# Reshaping a minibinder's interface with aminomethyltransferase

The target is aminomethyltransferase from Tissierellia bacterium, possibly a single domain of it.

Target sequence: MAQKSGGLKRKIVGFELLDKRISRHGYEVYSENEKIGIVTTGYQSPTLQKSIGLALIDAQYAALGNEIYIDIRNKKVPAKIVSRSFYKK

Starting binder sequence: SARREILNLFEYFGEDLPEEVDDVLEVVAVTILIAEGAGASDDRIMEEVINSLAAIFMKVSGDSSPEYRRAIRRRLRRYFRYRFRRLRRMLQ

In silico complex, binder last:
């Protein structure tokens, strides 16, 4: 009974890192001290000059512009949730 | 259709979709494009998709242990051995 209601607990979001580090699938996503999700895809976009990616996170944290953190080799690196539309092209 | 292939995948693994099927397809399509742009071989492209899907299954299942990750990647590799080329073609 997948996705029967619009109240799904998880959402795939786009994000951009506020740092030049590169996220990778499987890296953990945090809000403050709480693990809220996992990176599914990471990418250093040469065109955007930004480290961007996709993550599956708990839906309550999925607001555009929300600040989240990607755990990259034991460092919580700040990221911002952005519209996925910038990479749908 | 690629949508049916993703629905079949989640049904086969007994997991609920974490989001609309088109959003999961987007993860797969973006992962392929990134790997292609990096010059990856066909096998490497498949492995990158397996890794992205494994991350999804880890979150959906609530199990992110290394043991679970190894197991789900092995199952995904077996599942996609003869299906990945068709899925990839459908996404073009």
């Amino acid at each position: 009974m997948a996705q029967k209601s619009g109240g799904l607990k998880r959402k795939i979001v786009g994000f951009e890192l506020l740092d030049k580090r590169i996220s990778r699938h499987g890296y953990e996503v945090y809000s403050e001290n709480e693990k809220i999700g996992i990176v599914t895809t990471g990418y250093q976009s040469p065109t955007l000059q930004k480290s961007i990616g996709l993550a599956l996170i708990d839906a309550q944290y999925a607001a555009l512009g929300n600040e989240i953190y990607i755990d990259i080799r034991n460092k919580k690196v700040p990221a911002k949730i952005v519209s996925r539309s910038f990479y749908k092209k | 259709s690629a949508r049916r292939e993703i629905l079949n995948l989640f049904e086969y693994f007994g997991e609920d979709l974490p989001e609309e099927v088109d959003d999961v397809l987007e993860v797969v399509a973006v992962t392929i494009l990134i790997a292609e742009g990096a010059g990856a071989s066909d096998d490497r492209i498949m492995e990158e998709v397996i890794n992205s899907l494994a991350a999804i299954f880890m979150k959906v299942s609530g199990d992110s242990s290394p043991e679970y990750r190894r197991a789900i990647r092995r199952r995904l590799r077996r599942y996609f051995r003869y299906r990945f080329r068709r899925l990839r073609r459908m996404l073009q």

Every structure and change in binding described here is a computed prediction, not a measurement.

## Helices 2 and 3 against the target's strands

I'd call A55G a heavy loser for predicted binding. Ala55, in binder helix 3, rests its methyl group against the target's Thr40, and with glycine there the complex can no longer be modelled reliably. Glycine both removes that contact and favors helix less, so either could be responsible. The starting design remains the incumbent.

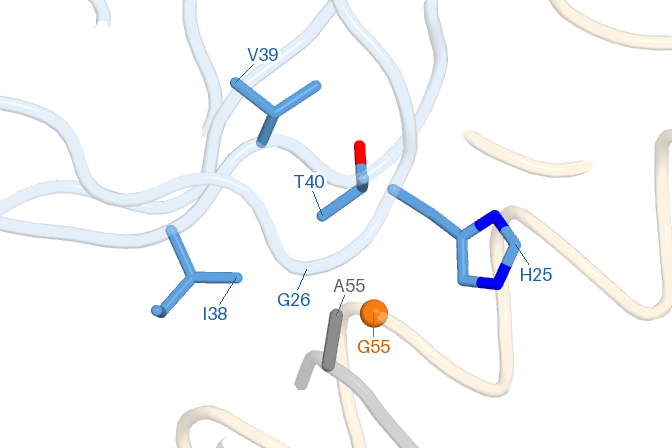
A55G, with the old side chain gray, the new one orange, and target residues His25, Gly26, Ile38, Val39 and Thr40 blue. Here and below, any dashes link polar atoms that lie close in one sampled model; the discussion ignores those that don't recur across predictions.

The I56N+M58F mutant is predicted to underperform the incumbent badly. In helix 3, Ile56 lies against the target's Thr40 and Leu56, and Met58 against its Ile38; the mutant has no dependable docked position. Asparagine brings a polar amide to a greasy contact, and phenylalanine is bulkier and stiffer than methionine, but I can't separate their effects.

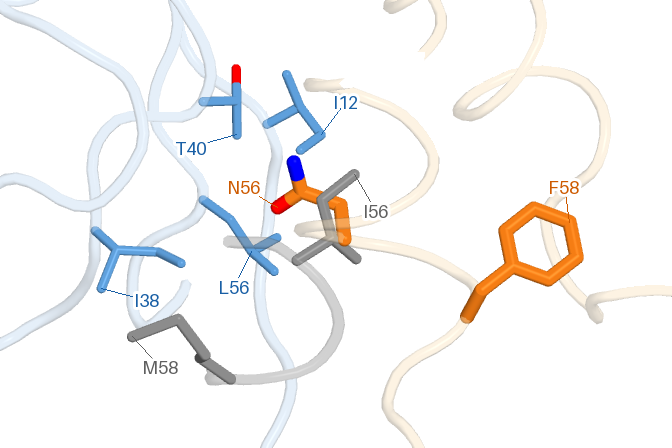
I56N+M58F near target residues Ile12, Ile38, Thr40 and Leu56.

With V30A+S64K, the modelled binder holds the target far less firmly. Val30 in helix 2 touches the target's Leu54 and Tyr87, while Ser64, in a binder loop, hydrogen-bonds to its Lys35. The mutant's placement is too uncertain to read. Alanine could leave a hydrophobic gap, and the new lysine could repel Lys35.

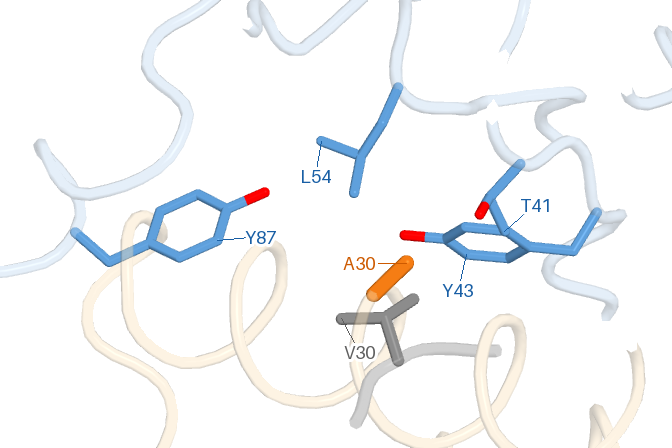
V30A beside target residues Thr41, Tyr43, Leu54 and Tyr87.

## The periphery and the face of helix 3

I'd call E47D+E67A a winner for predicted binding, and it becomes the incumbent. Neither position 47 in helix 3 nor position 67 in helix 4 holds a consistent contact with the target, before or after. One acid shortens and another disappears, but the contacts don't explain the gain.

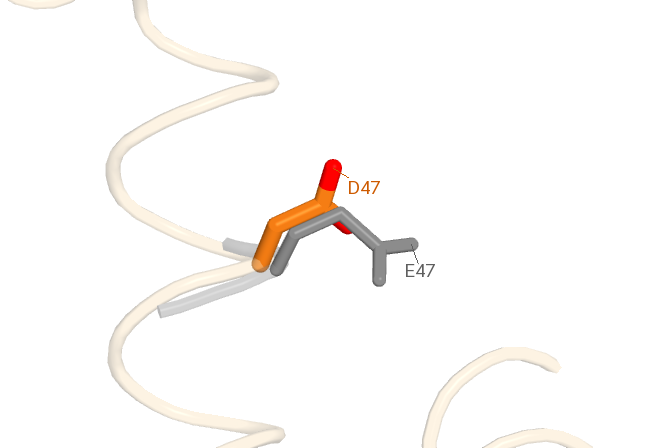
E47D, with no target residue near enough to draw.

A55E falls far short of the incumbent in the prediction. The small methyl against the target's Thr40 gives way to a long, charged side chain, and no convincing complex emerges. Taken with the glycine result, this suggests a snug site suited to a small, nonpolar, helix-forming residue.

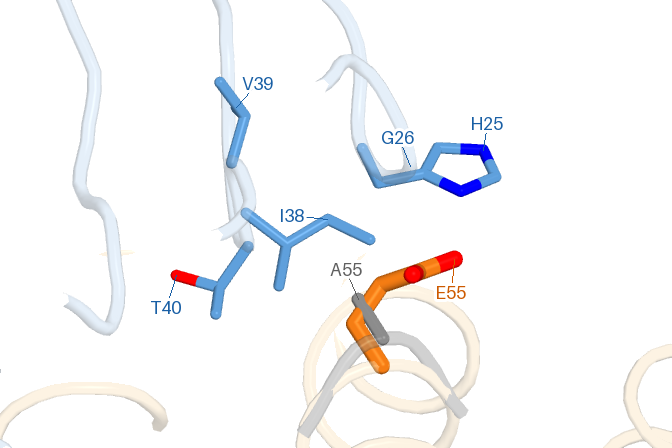
A55E among target residues His25, Gly26, Ile38, Val39 and Thr40.

With G62D, the binder is predicted to hold the target more firmly, so this replacement is carried forward. Position 62 sits in the loop after helix 3, and neither glycine nor aspartate keeps a contact with the target. An acid might suit the target's many basic residues, or steady the loop, but no direct interaction accounts for the improvement.

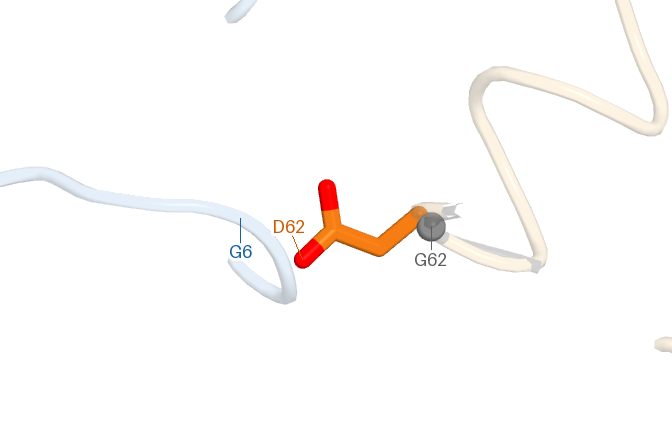
G62D near the target's Gly6.

I'd call S52D a severe loser for predicted binding. Ser52 in helix 3 nestles against the target's Thr40, hydrogen-bonding to that residue's backbone and to Thr41. With aspartate, the binder finds no reliable seat. I infer that a larger, charged group fits poorly here, especially one that cannot donate a hydrogen bond as the serine hydroxyl can.

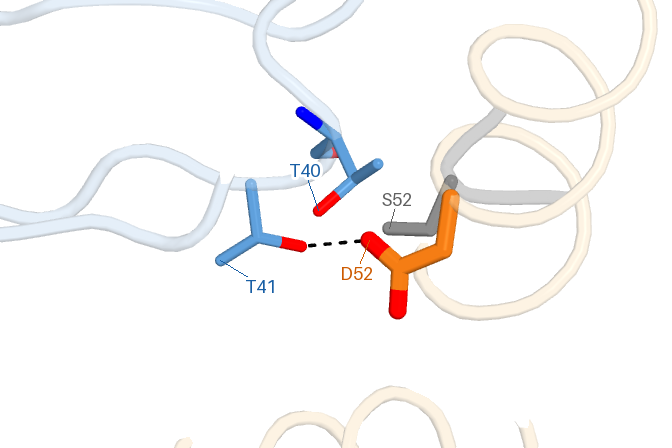
S52D beside target residues Thr40 and Thr41.

S52A+R69E is predicted to underperform the incumbent. Ala52 still touches the target's Thr40 but gives up both serine hydrogen bonds. In helix 4, Arg69 hydrogen-bonds to the target's His25, whereas Glu69 makes no lasting contact, and binder Pro18 also leaves the target's Arg10. The lost hydrogen bonds are a plausible cost, though I can't apportion it between the replacements.

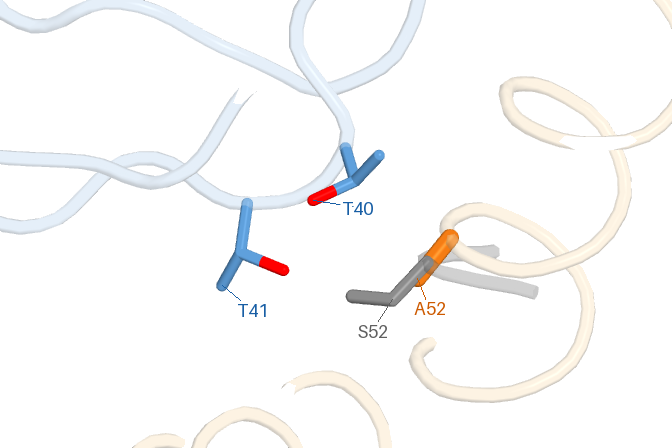
S52A beside target residues Thr40 and Thr41.

## Around the target's Ile12, His25 and Arg84

With E19K+N51L, the modelled grip is about as firm as before, and the incumbent stays. Glu19, in the loop before helix 2, touches the target's Lys11 and hydrogen-bonds to its Ile12 backbone; lysine does neither. Leu51 in helix 3 keeps the asparagine's contact with the target's His25 but cannot hydrogen-bond to it.

Elsewhere, binder Pro18 leaves the target's Arg10 and Leu56, and Asp23 fits less closely against its Arg84. Meanwhile, binder Glu48 gains a hydrogen bond to His25 and Val27 reaches the target's Thr40, which may offset the losses.

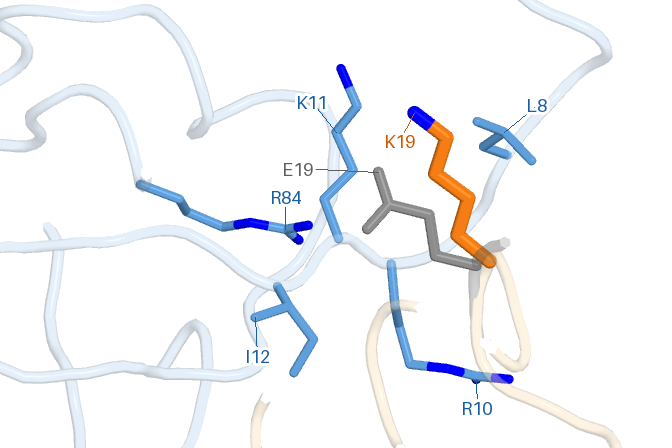
E19K near target residues Leu8, Arg10, Lys11, Ile12 and Arg84.

I'd call E26D+E48H a loser for predicted binding. Glu26 in helix 2 both lies along the target's Arg84 and forms a salt bridge with it. The shorter aspartate bridges to Arg84 and the target's Lys88, but loses the close packing against Arg84, as does binder Asp23. In helix 3, Glu48 only grazes the target's His25, and His48 has no regular partner. An extra charge pair may not repay lost packing, although the histidine could share the blame.

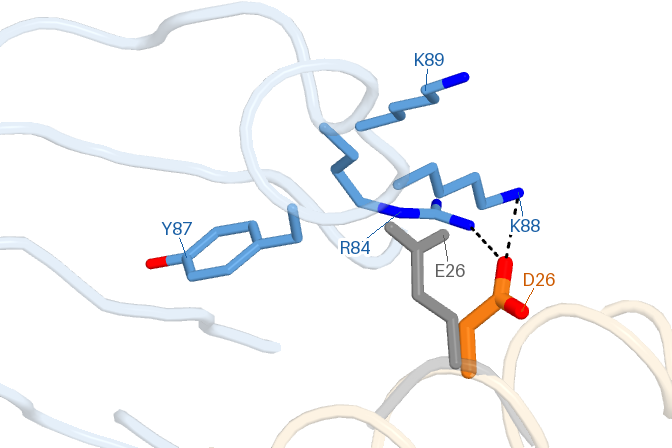
E26D with target residues Arg84, Tyr87, Lys88 and Lys89.

A55E, now in the incumbent carrying Asp62, again gives far poorer predicted binding. Ala55 still rests on the target's Thr40, and the glutamate mutant again cannot be placed with any assurance. The improved loop evidently doesn't rescue a long, charged residue here.

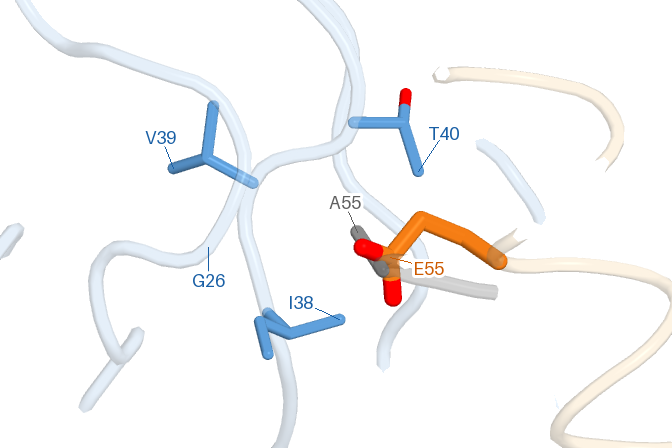
A55E among target residues Gly26, Ile38, Val39 and Thr40.

With D23H, the binder is expected to hold the target about as firmly, so the incumbent stands. Asp23 in helix 2 touches the target's Ile12 and Arg84 and forms a salt bridge with the latter. Histidine drops Ile12 but lies against Arg84 and hydrogen-bonds to it. Binder Pro18 and Ala55 lose their contacts with the target's Arg10 and Thr40, respectively. The salt bridge seems replaceable here by another polar contact with the arginine.

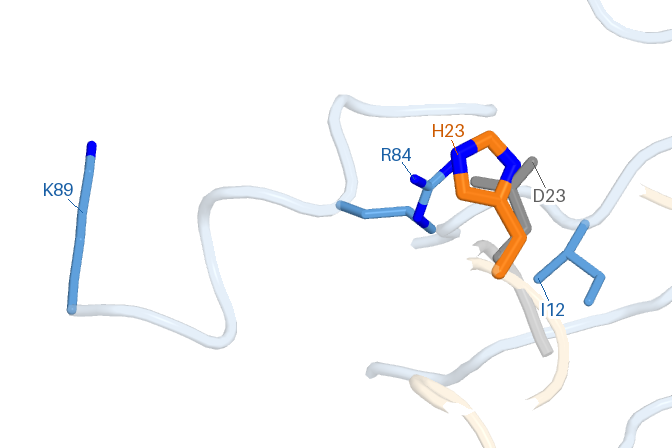
D23H near target residues Ile12, Arg84 and Lys89.

I'd call E19D+V60L a winner for predicted binding, and both replacements pass into the incumbent. Asp19 keeps the loop's contact with the target's Lys11 and its hydrogen bond to the Ile12 backbone, and now also presses against Ile12. At the end of helix 3, Val60 merely brushes the target's Arg10 and Leu56, whereas the longer leucine settles against Arg10.

Binder Val24 also reaches Ile12, Ala55 shifts from the target's Thr40 to its Ile38, and Pro18 leaves Arg10. A closer fit along the Arg10 to Ile12 strand is a reasonable explanation, but neither replacement can take the credit alone.

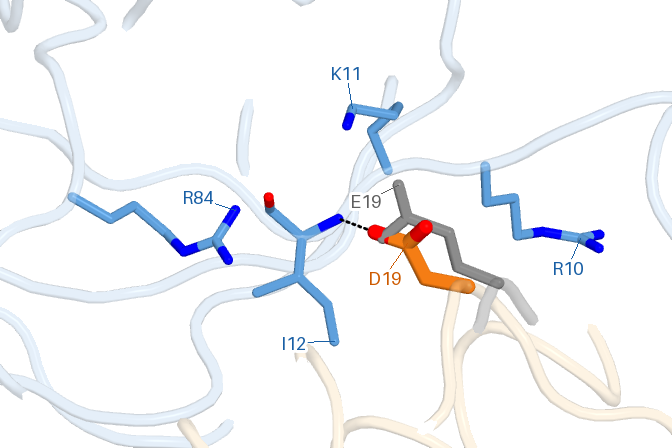
E19D with target residues Arg10, Lys11, Ile12 and Arg84.

## The target's tyrosines and the binder's loops

A29E+I34F performs much like the incumbent in the prediction and is not kept. Both positions are in helix 2. Ala29 touches the target's Tyr87, a contact that glutamate gives up. Ile34 meets only the target's Tyr43, while phenylalanine spreads across its Thr41, Tyr43, Ile52 and Tyr87. There appears to be room for the ring, and a gain there may cancel a loss at position 29, or both may matter little.

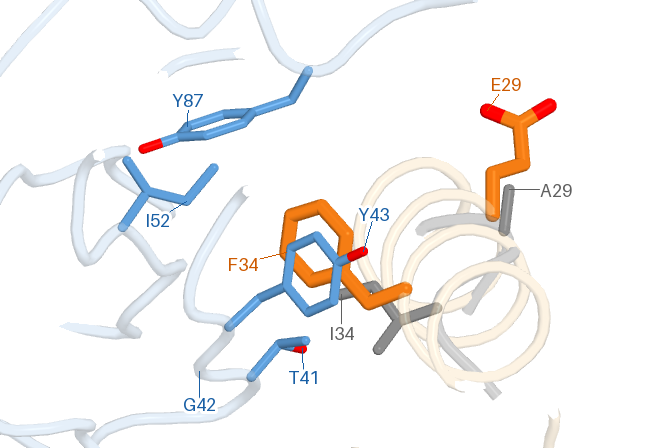
A29E+I34F near target residues Thr41, Gly42, Tyr43, Ile52 and Tyr87.

With R3W+D62V, the predicted hold is much weaker. Neither Arg3 in helix 1 nor Asp62 in the loop has a persistent target partner, yet the mutant yields no trustworthy complex. The contacts offer no explanation. Swapping two charged residues for hydrophobic ones might disturb the binder's own structure.

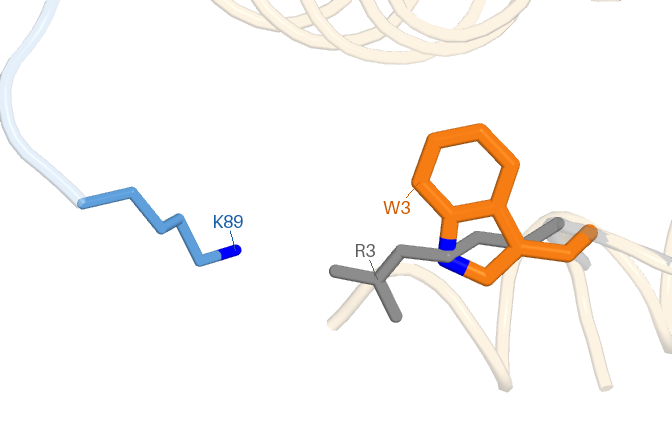
R3W near the target's Lys89.

I'd call L17M+D62E neutral for predicted binding, and the incumbent is unchanged. Binder loop position 17 stays clear of the target as either leucine or methionine. Glu62 reaches farther than aspartate and forms a salt bridge with the target's Arg10, but also comes close to its Asp58. That repulsion may cancel the attraction.

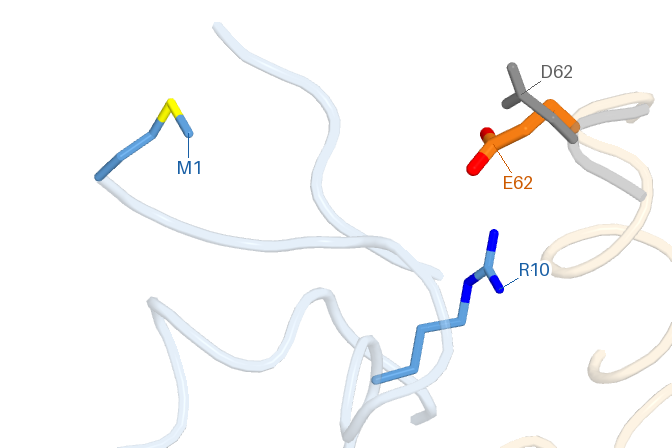
D62E near target residues Met1 and Arg10.

L17G+R69Q is predicted to bind less well than the incumbent. Position 17 still makes no direct contact, and glutamine loses the glancing touch of Arg69 on the target's His25. More changes next to the glycine: binder Pro18 leaves the target's Leu56, and Asp19 loses both its Lys11 contact and its hydrogen bond to the Ile12 backbone. Glycine may loosen a loop that leucine or methionine supports, though the glutamine could contribute too.

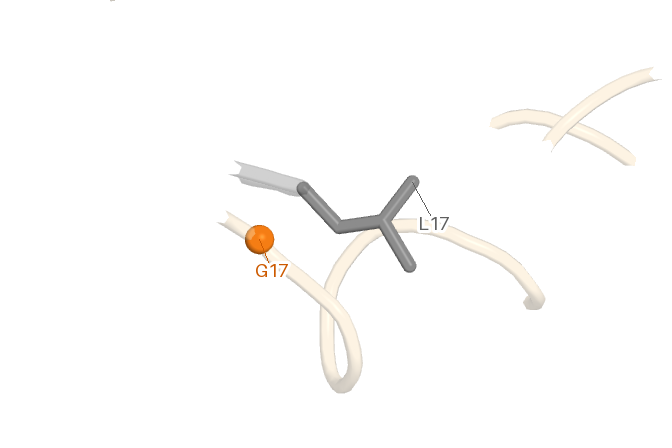
L17G, with no target residue close enough to show.

With D23Q+V30N, the modelled binder holds the target far more weakly, and the incumbent stays. In helix 2, Gln23 abandons the target's Arg84, keeping its contact with Ile12 and hydrogen-bonding to that backbone. Asn30 still meets the target's Leu54 and Tyr87, but sets a polar amide against them. Binder Pro18 loses the target's Leu56, and Asp19 loses Lys11 and its own Ile12 hydrogen bond.

New interactions, from binder Glu20 to the target's Arg10 and from Arg69 to its His25, apparently don't compensate. Unlike histidine, glutamine leaves Arg84 without a partner at position 23, but the asparagine is an equally plausible culprit.

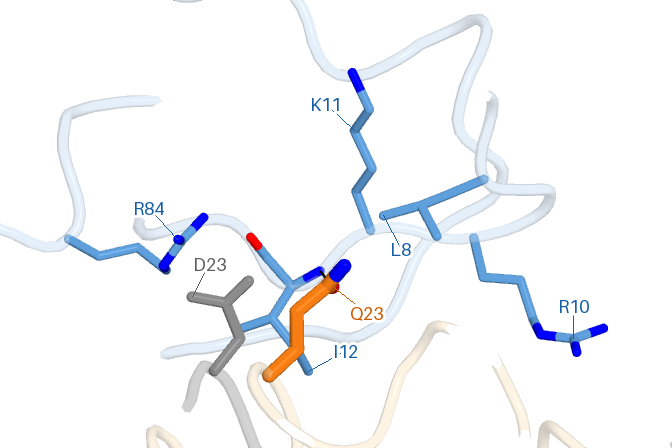
D23Q among target residues Leu8, Arg10, Lys11, Ile12 and Arg84.

## The whole interface

The best design carries E19D+E47D+V60L+G62D+E67A. It is predicted to bind far better than the starting design, and its interface is modelled with confidence.

Final binder sequence: SARREILNLFEYFGEDLPDEVDDVLEVVAVTILIAEGAGASDDRIMDEVINSLAAIFMKLSDDSSPAYRRAIRRRLRRYFRYRFRRLRRMLQ

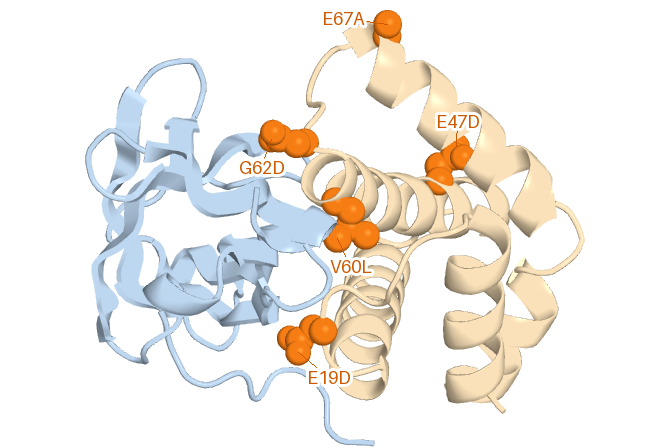
The final complex, with the target pale blue, the binder pale orange, and side chains that differ from the start as orange spheres.

The predictions favor a close fit of binder helices 2 and 3 against the target's strands. The clearest preferences are serine at binder position 52, hydrogen-bonding to the target's Thr40 and Thr41, and alanine at 55. Avoid aspartate at 52, and glycine or glutamate at 55.

Around these, the models favor hydrophobic side chains: Val24 and Val27 on the target's Ile12, Val30 on its Leu54 and Tyr87, Ile34 on its Tyr43, Ile56 on its Thr40 and Leu56, and Met58 on its Ile38. Shrinking position 30, or putting asparagine at 30 or 56, looks risky, though the evidence comes from paired replacements. Binder Thr31, Asn51 and Lys59 supply polar links to the target's Thr41, His25 and Asp58, respectively; Thr31 and Lys59 are never varied.

At the edges, the predictions favor engaging the target's Arg84 with binder Glu26 and with aspartate or histidine at 23. They also favor Asp19 together with Leu60 along the target's Arg10 to Ile12 strand, an acid at binder position 62, and leucine or methionine over glycine at 17. Added contacts alone do not ensure better predicted binding, so a new salt bridge is worth weighing against any packing it costs and any like charge it approaches.